Substitutions in a nanobody against LSm8

The target was the U6 snRNA-associated Sm-like protein LSm8 from Mesangiospermae.

Target sequence: MASGGPALESLVNQVISVITNDGRNIVGTLRGFDQATNIILDESHERVYSTKEGVQQLVLGLYIIRGDNISVVGEVDEDLDARLDLSKLRAHPLKPVIH

Starting nanobody sequence, numbered sequentially: EVQLVESGGGLVQPGGSLTLSCAASGFTVSDYAMAWYRQAPGKKRELVAGILTDGYTFYMDSVKGRFTISRDNAKNSVYLQMNSLRAEDTAVYYCARLLDDDRLSPPYAISWGQGTLVTVSS

Nothing here was measured; all structures and outcomes are computed predictions.

The first design made L104K in CDR3 of the starting nanobody, which served as the template, meaning the best design so far. Leu104 had rested against target Leu62 and Ile64, sharing a backbone hydrogen bond with Leu62. One would expect the L104K variant to bind more weakly than the template. It could not be placed reliably on the target, plausibly because a charged lysine is costly to bury among hydrophobic side chains.

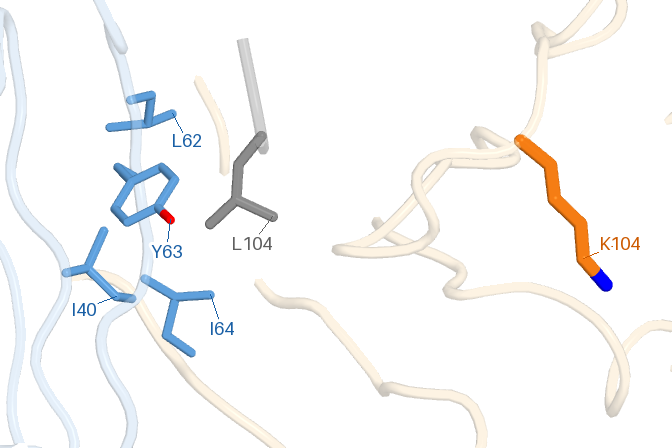
L104K overlaid on the earlier pose, with the old side chain in gray, the new one in orange, and target Ile40, Leu62, Tyr63 and Ile64 in blue. In every panel, a dashed line is a polar contact in that particular model; the text goes by what most predictions agree on, which may be fewer bonds.

F58M replaced a CDR2 phenylalanine that lay against target Ile40 and Ile64. In the predictions, this variant performed worse than the template. No dependable binding arrangement emerged. Methionine is also hydrophobic, so the loss suggested that the flat, rigid shape of the ring mattered too.

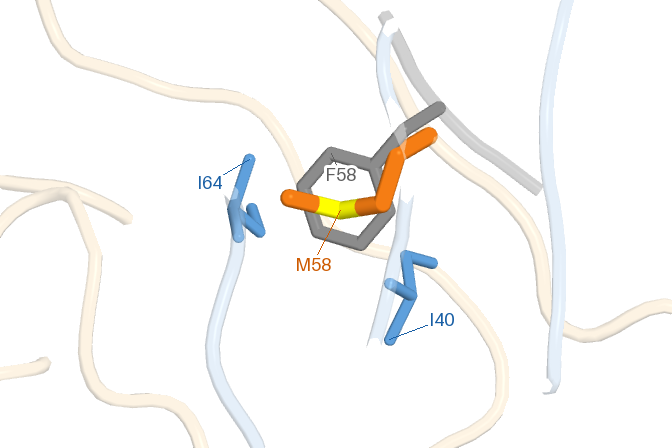
F58M beside target Ile40 and Ile64.

F58S exchanged the same ring, the partner of target Ile40 and Ile64, for serine. In silico, affinity declined sharply relative to the template. The complex was again uncertain, but a small polar side chain would probably leave both isoleucines poorly covered.

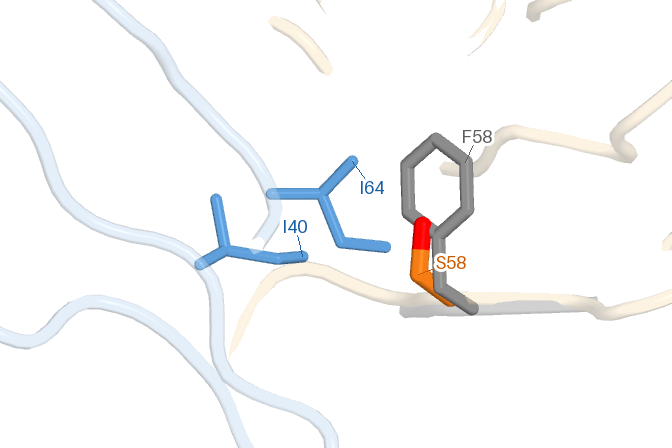
F58S overlaid on the earlier pose, with target Ile40 and Ile64.

Y56E changed a CDR2 tyrosine that hydrogen-bonded to target Asp34 and Asn38 and leaned on Asn38, Ile64 and Arg66. The variant was predicted to bind less tightly than the template. Its position on the target was unresolved. Although glutamate might attract Arg66, it might also be repelled by the nearby Asp34.

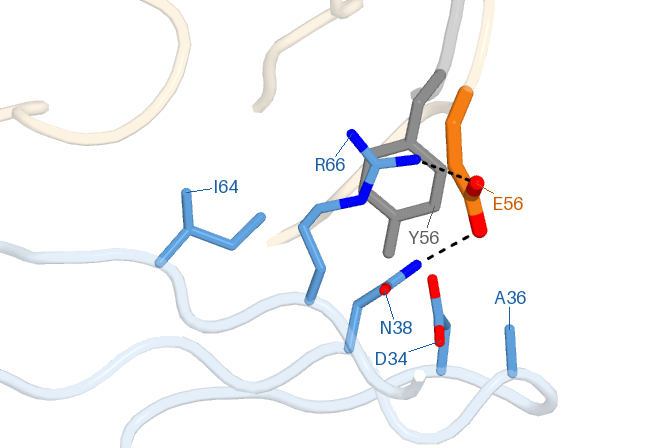
Y56E among target Asp34, Ala36, Asn38, Ile64 and Arg66.

S105M altered a CDR3 serine that hydrogen-bonded to the backbone of target Leu62. The computed call for S105M was a steep drop in binding. No trustworthy pose was found. Methionine has no hydroxyl and needs more room, either of which could have disturbed a close approach to the target backbone.

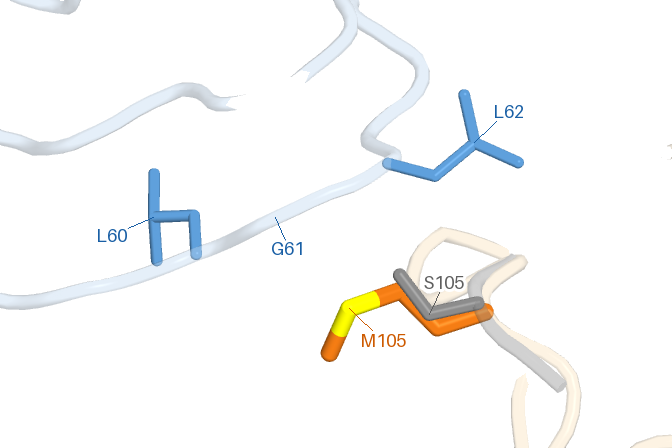
S105M beside target Leu60, Gly61 and Leu62.

R103S shortened the CDR3 arginine that rested on target Tyr63. With R103S, the prediction was that the binder might well bind much as before, and the template kept its arginine. Ser103 still touched Tyr63, although binder Met60 no longer packed against target Arg31 and Ile40, nor binder Asp61 against target Val12. Neither the positive charge nor those framework contacts appeared essential in this design.

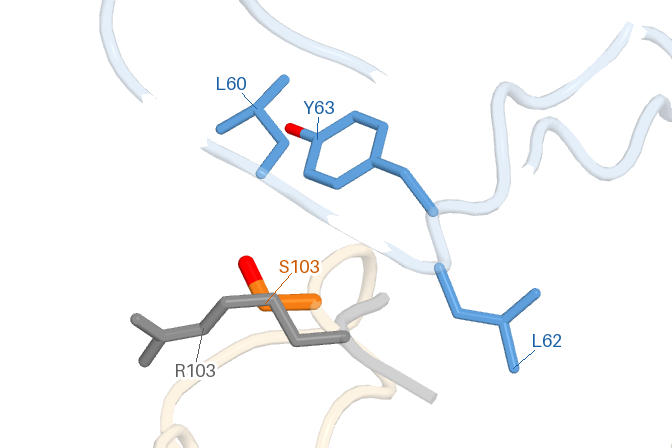
R103S with target Leu60, Leu62 and Tyr63.

Y56T put threonine in place of the CDR2 tyrosine that reached target Asp34, Asn38, Ile64 and Arg66. One would expect this variant to bind more tightly than the template, and it became the new template. Thr56 gave up the tyrosine's contacts for a hydrogen bond to Arg66. A compact residue with a well-placed hydroxyl apparently suited this polar patch better, even though it touched less of the target.

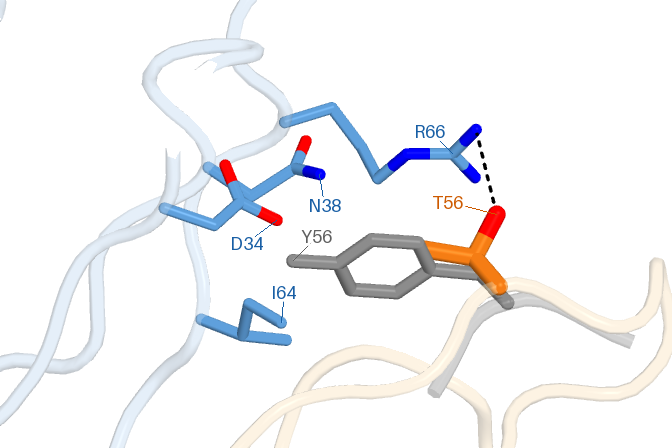
Y56T among target Asp34, Asn38, Ile64 and Arg66.

S105I, made on the template now carrying Thr56, replaced the serine bonded to the backbone of target Leu62. As modelled, the variant performed far worse than the template. It had no reliable placement. Isoleucine branches close to the main chain and offers no side-chain hydrogen bond, so it may have crowded a spot where serine fitted.

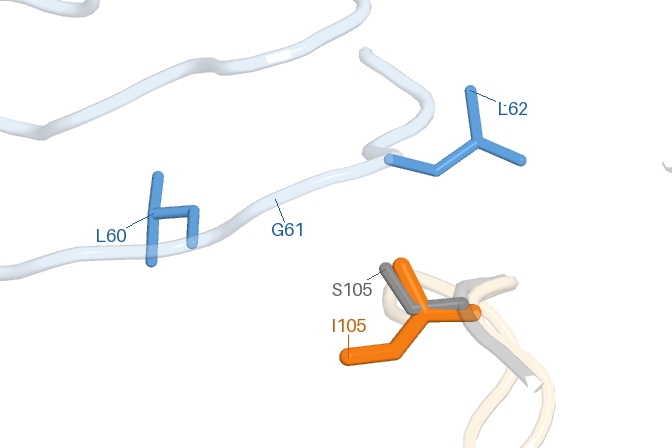
S105I beside target Leu60, Gly61 and Leu62.

D102F changed a CDR3 aspartate that lay against target Tyr63 and paired backbone to backbone with Ile64. In silico, affinity improved over the template, and the substitution was carried forward with Y56T. Phe102 kept both interactions. Since the partners were unchanged, the gain probably came from the quality of the packing: a phenyl ring can lie against tyrosine without the cost of stripping water from a carboxylate.

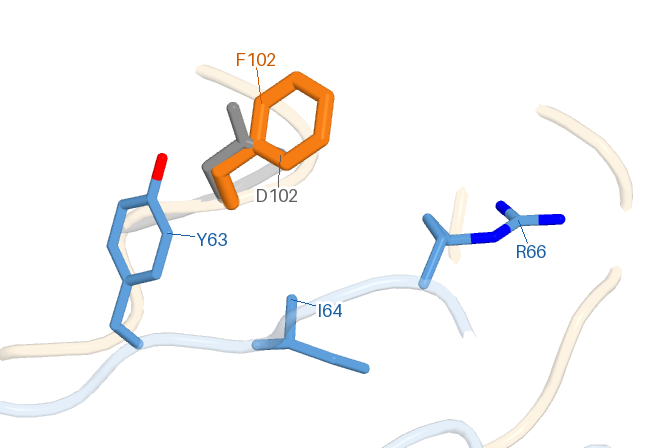
D102F with target Tyr63, Ile64 and Arg66.

L52W enlarged a CDR2 leucine that, in the current template, rested against target Arg66. This variant was expected to bind far less tightly than the template. The modelling did not settle on a complex. Tryptophan often stacks well on arginine, but here its bulky rings may not have fitted the space that leucine filled.

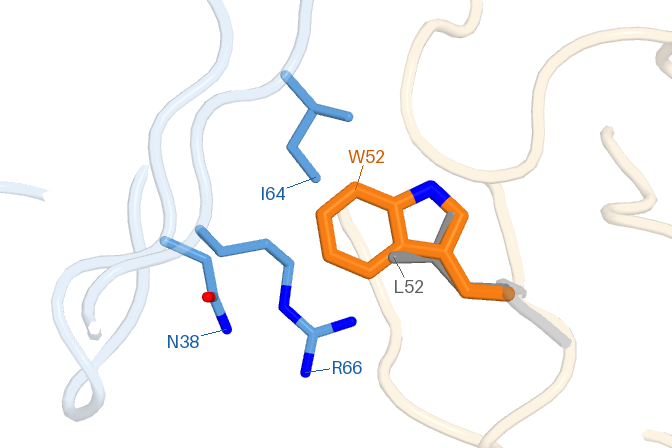
L52W overlaid on the earlier pose, with target Asn38, Ile64 and Arg66.

S105Y placed tyrosine where the CDR3 serine had bonded to the backbone of target Leu62. The computed call was that binding went down. Tyr105 hydrogen-bonded to target Asp42 and the backbone of Glu43, and lay across Gly61 and Leu62. These new contacts seemingly did not repay the loss of serine's small size and its bond to Leu62, a reminder that touching more of the target need not improve a design.

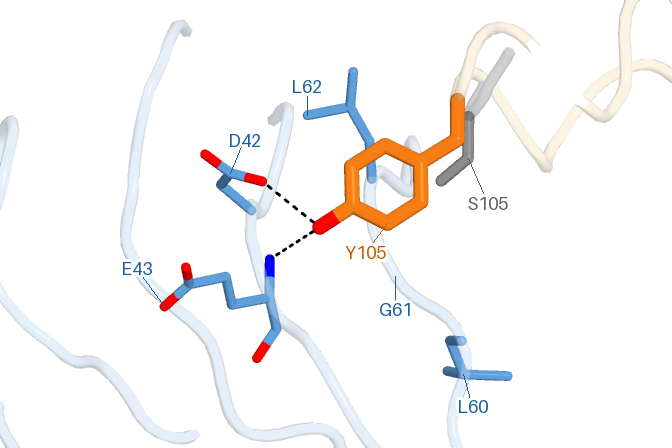
S105Y among target Asp42, Glu43, Leu60, Gly61 and Leu62.

F58Y added a hydroxyl to the CDR2 ring that covered target Ile40 and Ile64. With F58Y, the predictions suggested, the binder might well bind far less avidly than the template. No convincing arrangement on the target was obtained. Tyrosine keeps the aromatic ring, so the likely trouble lay at its tip, where the hydroxyl may have lacked either room or a hydrogen-bonding partner. Taken with methionine and serine, this suggested that the position needed a side chain that was both flat and wholly nonpolar.

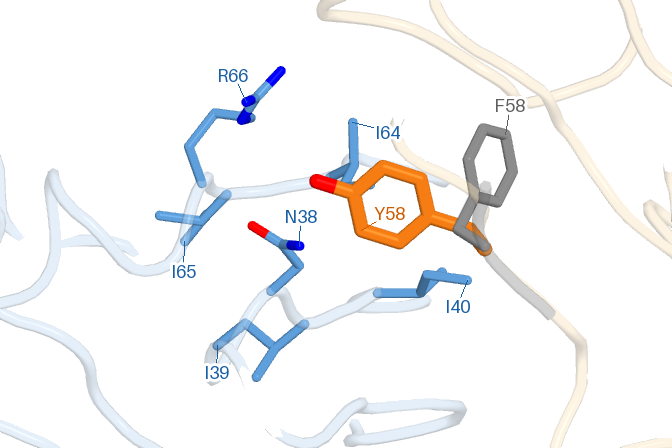
F58Y overlaid on the earlier pose, with target Asn38, Ile39, Ile40, Ile64, Ile65 and Arg66.

L52V trimmed the CDR2 leucine that lay against target Arg66. One would expect this variant to bind far more weakly than the template. Val52 only grazed target Ile64 and Arg66, and a new contact between binder Phe58 and target Asn38 did not compensate. Valine was probably too short to rest firmly against the arginine, which, together with the tryptophan result, pointed to a narrow size preference.

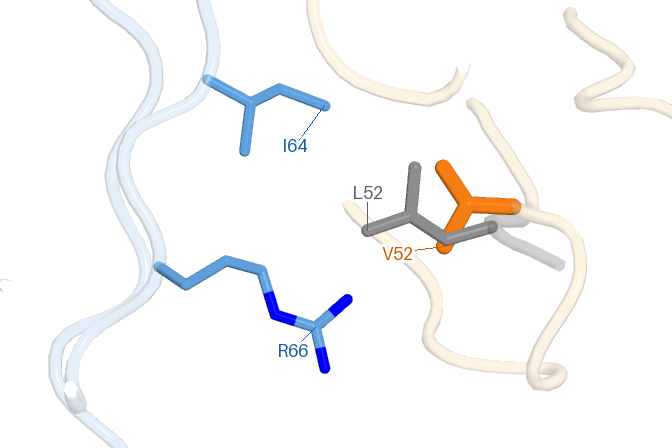
L52V beside target Ile64 and Arg66.

T56F put an aromatic ring back at position 56 of CDR2, replacing the threonine that hydrogen-bonded to target Arg66. In the predictions, the variant performed far worse than the template. Phe56 made only glancing contact with target Asp34, Asn38 and Arg66. Without a hydroxyl, its side chain could reproduce the hydrogen bonds of neither threonine nor the original tyrosine, and a nonpolar ring presumably had little to offer these charged and polar neighbors.

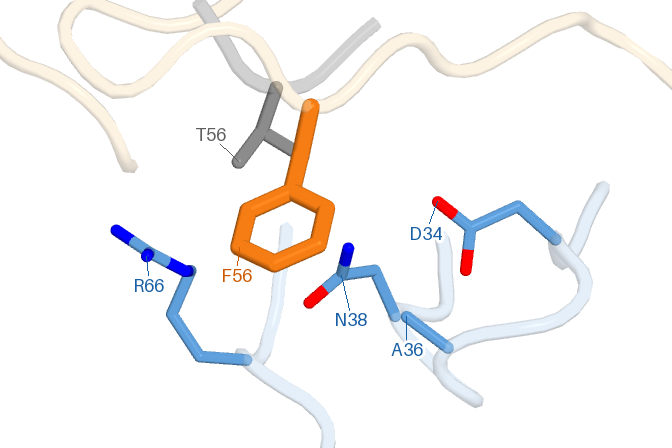
T56F among target Asp34, Ala36, Asn38 and Arg66.

Y108D exchanged a CDR3 tyrosine, which had no consistent contact with the target, for aspartate. In silico, affinity improved over the template, and Y108D joined Y56T and D102F in the new template. Asp108 made no lasting contact with the target either, so the contacts did not explain the gain. An effect on the shape of the loop or on the overall charge of the binder was possible, but remained a guess.

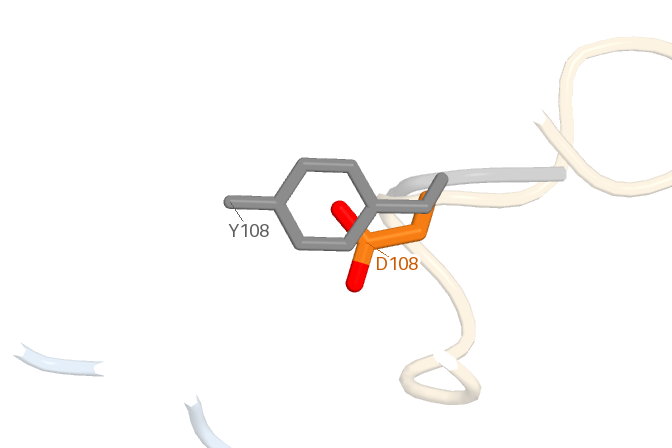
Y108D, with no target residue near enough to be drawn.

T56N swapped the CDR2 threonine, the hydrogen-bonding partner of target Arg66, for another small, neutral, polar residue. This variant was predicted to bind far less tightly than the template. Asn56 merely brushed target Asn38 and Arg66, and the hydrogen bond was gone. Polarity alone was apparently not enough: asparagine holds its polar atoms farther from the main chain and at different angles, which probably put them out of line with the arginine.

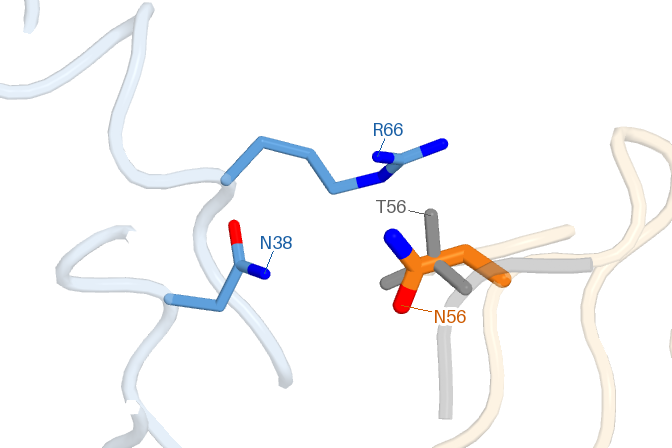
T56N beside target Asn38 and Arg66.

S105P introduced proline in place of the CDR3 serine that hydrogen-bonded to the backbone of target Leu62. The computed call was a large fall in binding relative to the template. How the variant would sit on the target remained unclear. Proline is fairly small, but it has neither a hydroxyl nor a backbone NH to donate a hydrogen bond. Its ring also restricts the main chain, which could have upset the pairing of the adjacent binder Leu104 with target Leu62.

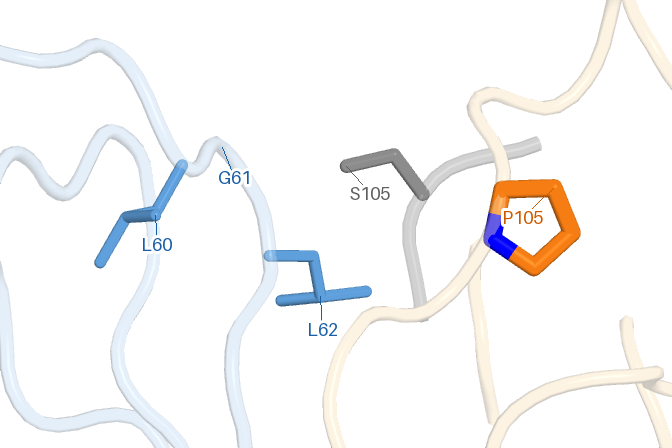
S105P beside target Leu60, Gly61 and Leu62.

F102L replaced the CDR3 phenylalanine that rested on target Tyr63 and shared a backbone hydrogen bond with Ile64. With F102L, the binder was expected to bind less avidly, and the template kept Phe102. Leu102 preserved the backbone bond and lay against both Tyr63 and Ile64, while binder Leu52 lost its contact with target Arg66. Leucine probably matched the flat face of the tyrosine less well than a ring did, although the lost contact in CDR2 may also have contributed.

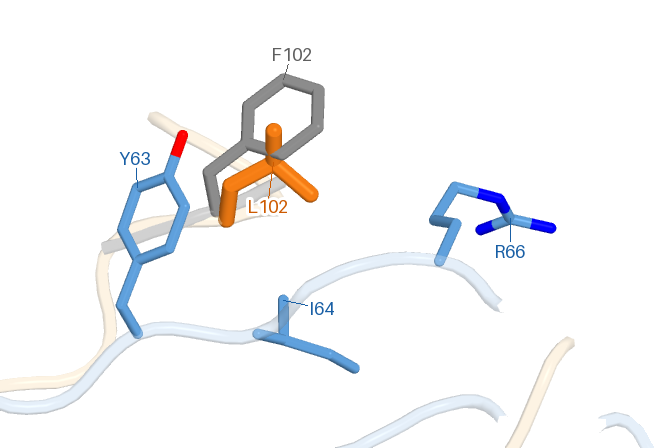
F102L with target Tyr63, Ile64 and Arg66.

The best design overall was Y56T/D102F/Y108D. It was predicted to bind far better than the starting nanobody, and its interface was modelled with confidence.

Final nanobody sequence: EVQLVESGGGLVQPGGSLTLSCAASGFTVSDYAMAWYRQAPGKKRELVAGILTDGTTFYMDSVKGRFTISRDNAKNSVYLQMNSLRAEDTAVYYCARLLDDFRLSPPDAISWGQGTLVTVSS

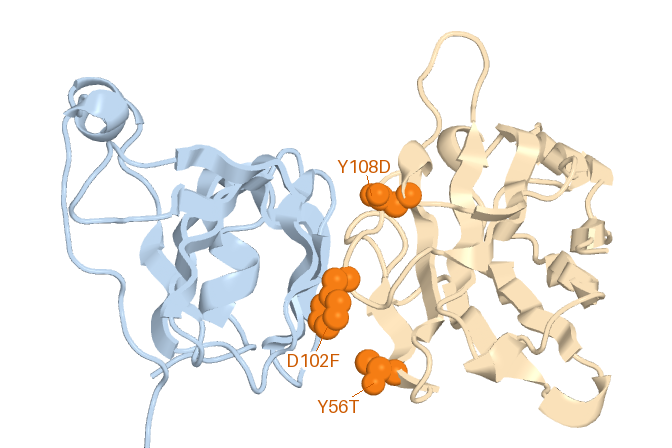
The whole final complex, with the target in pale blue, the binder in pale orange, and the Y56T/D102F/Y108D side chains as orange spheres.

Taken together, the predictions favored a binder that covered the hydrophobic patch of target Ile40, Leu62 and Ile64 with closely fitting nonpolar side chains. Binder Phe58 and Leu104 did this, joined by Leu47 and Met60 from the framework. Position 58 did best with plain phenylalanine, since flexible, small and hydroxyl-bearing replacements all fared worse, and position 104 preferred leucine to a charged lysine.

Along target Leu62 to Ile64, the predictions favored a CDR3 that kept its backbone hydrogen bonds from positions 102 and 104, with an aromatic ring at 102 against target Tyr63. Serine at binder position 105 outperformed every replacement tried, probably because it was small and could hydrogen-bond to the target backbone. Position 103 was more forgiving, accepting serine as readily as arginine. Away from the contacts, aspartate was favored over tyrosine at position 108, for reasons that stayed unclear.

Around target Arg66, the favored CDR2 combined a medium-sized leucine at 52 with a hydrogen-bonding threonine at 56. Binder Asp54 added a salt bridge to the same arginine, and framework Asp61 and Lys64 hydrogen-bonded to the backbone of target Arg31 and Phe33, respectively, though those binder positions were never varied. The predictions argued against a larger or smaller residue at 52, an acid, amide or aromatic ring at 56, and bulk or proline at 105. Throughout, the fit and chemistry of a side chain appeared to matter more than how much of the target it touched.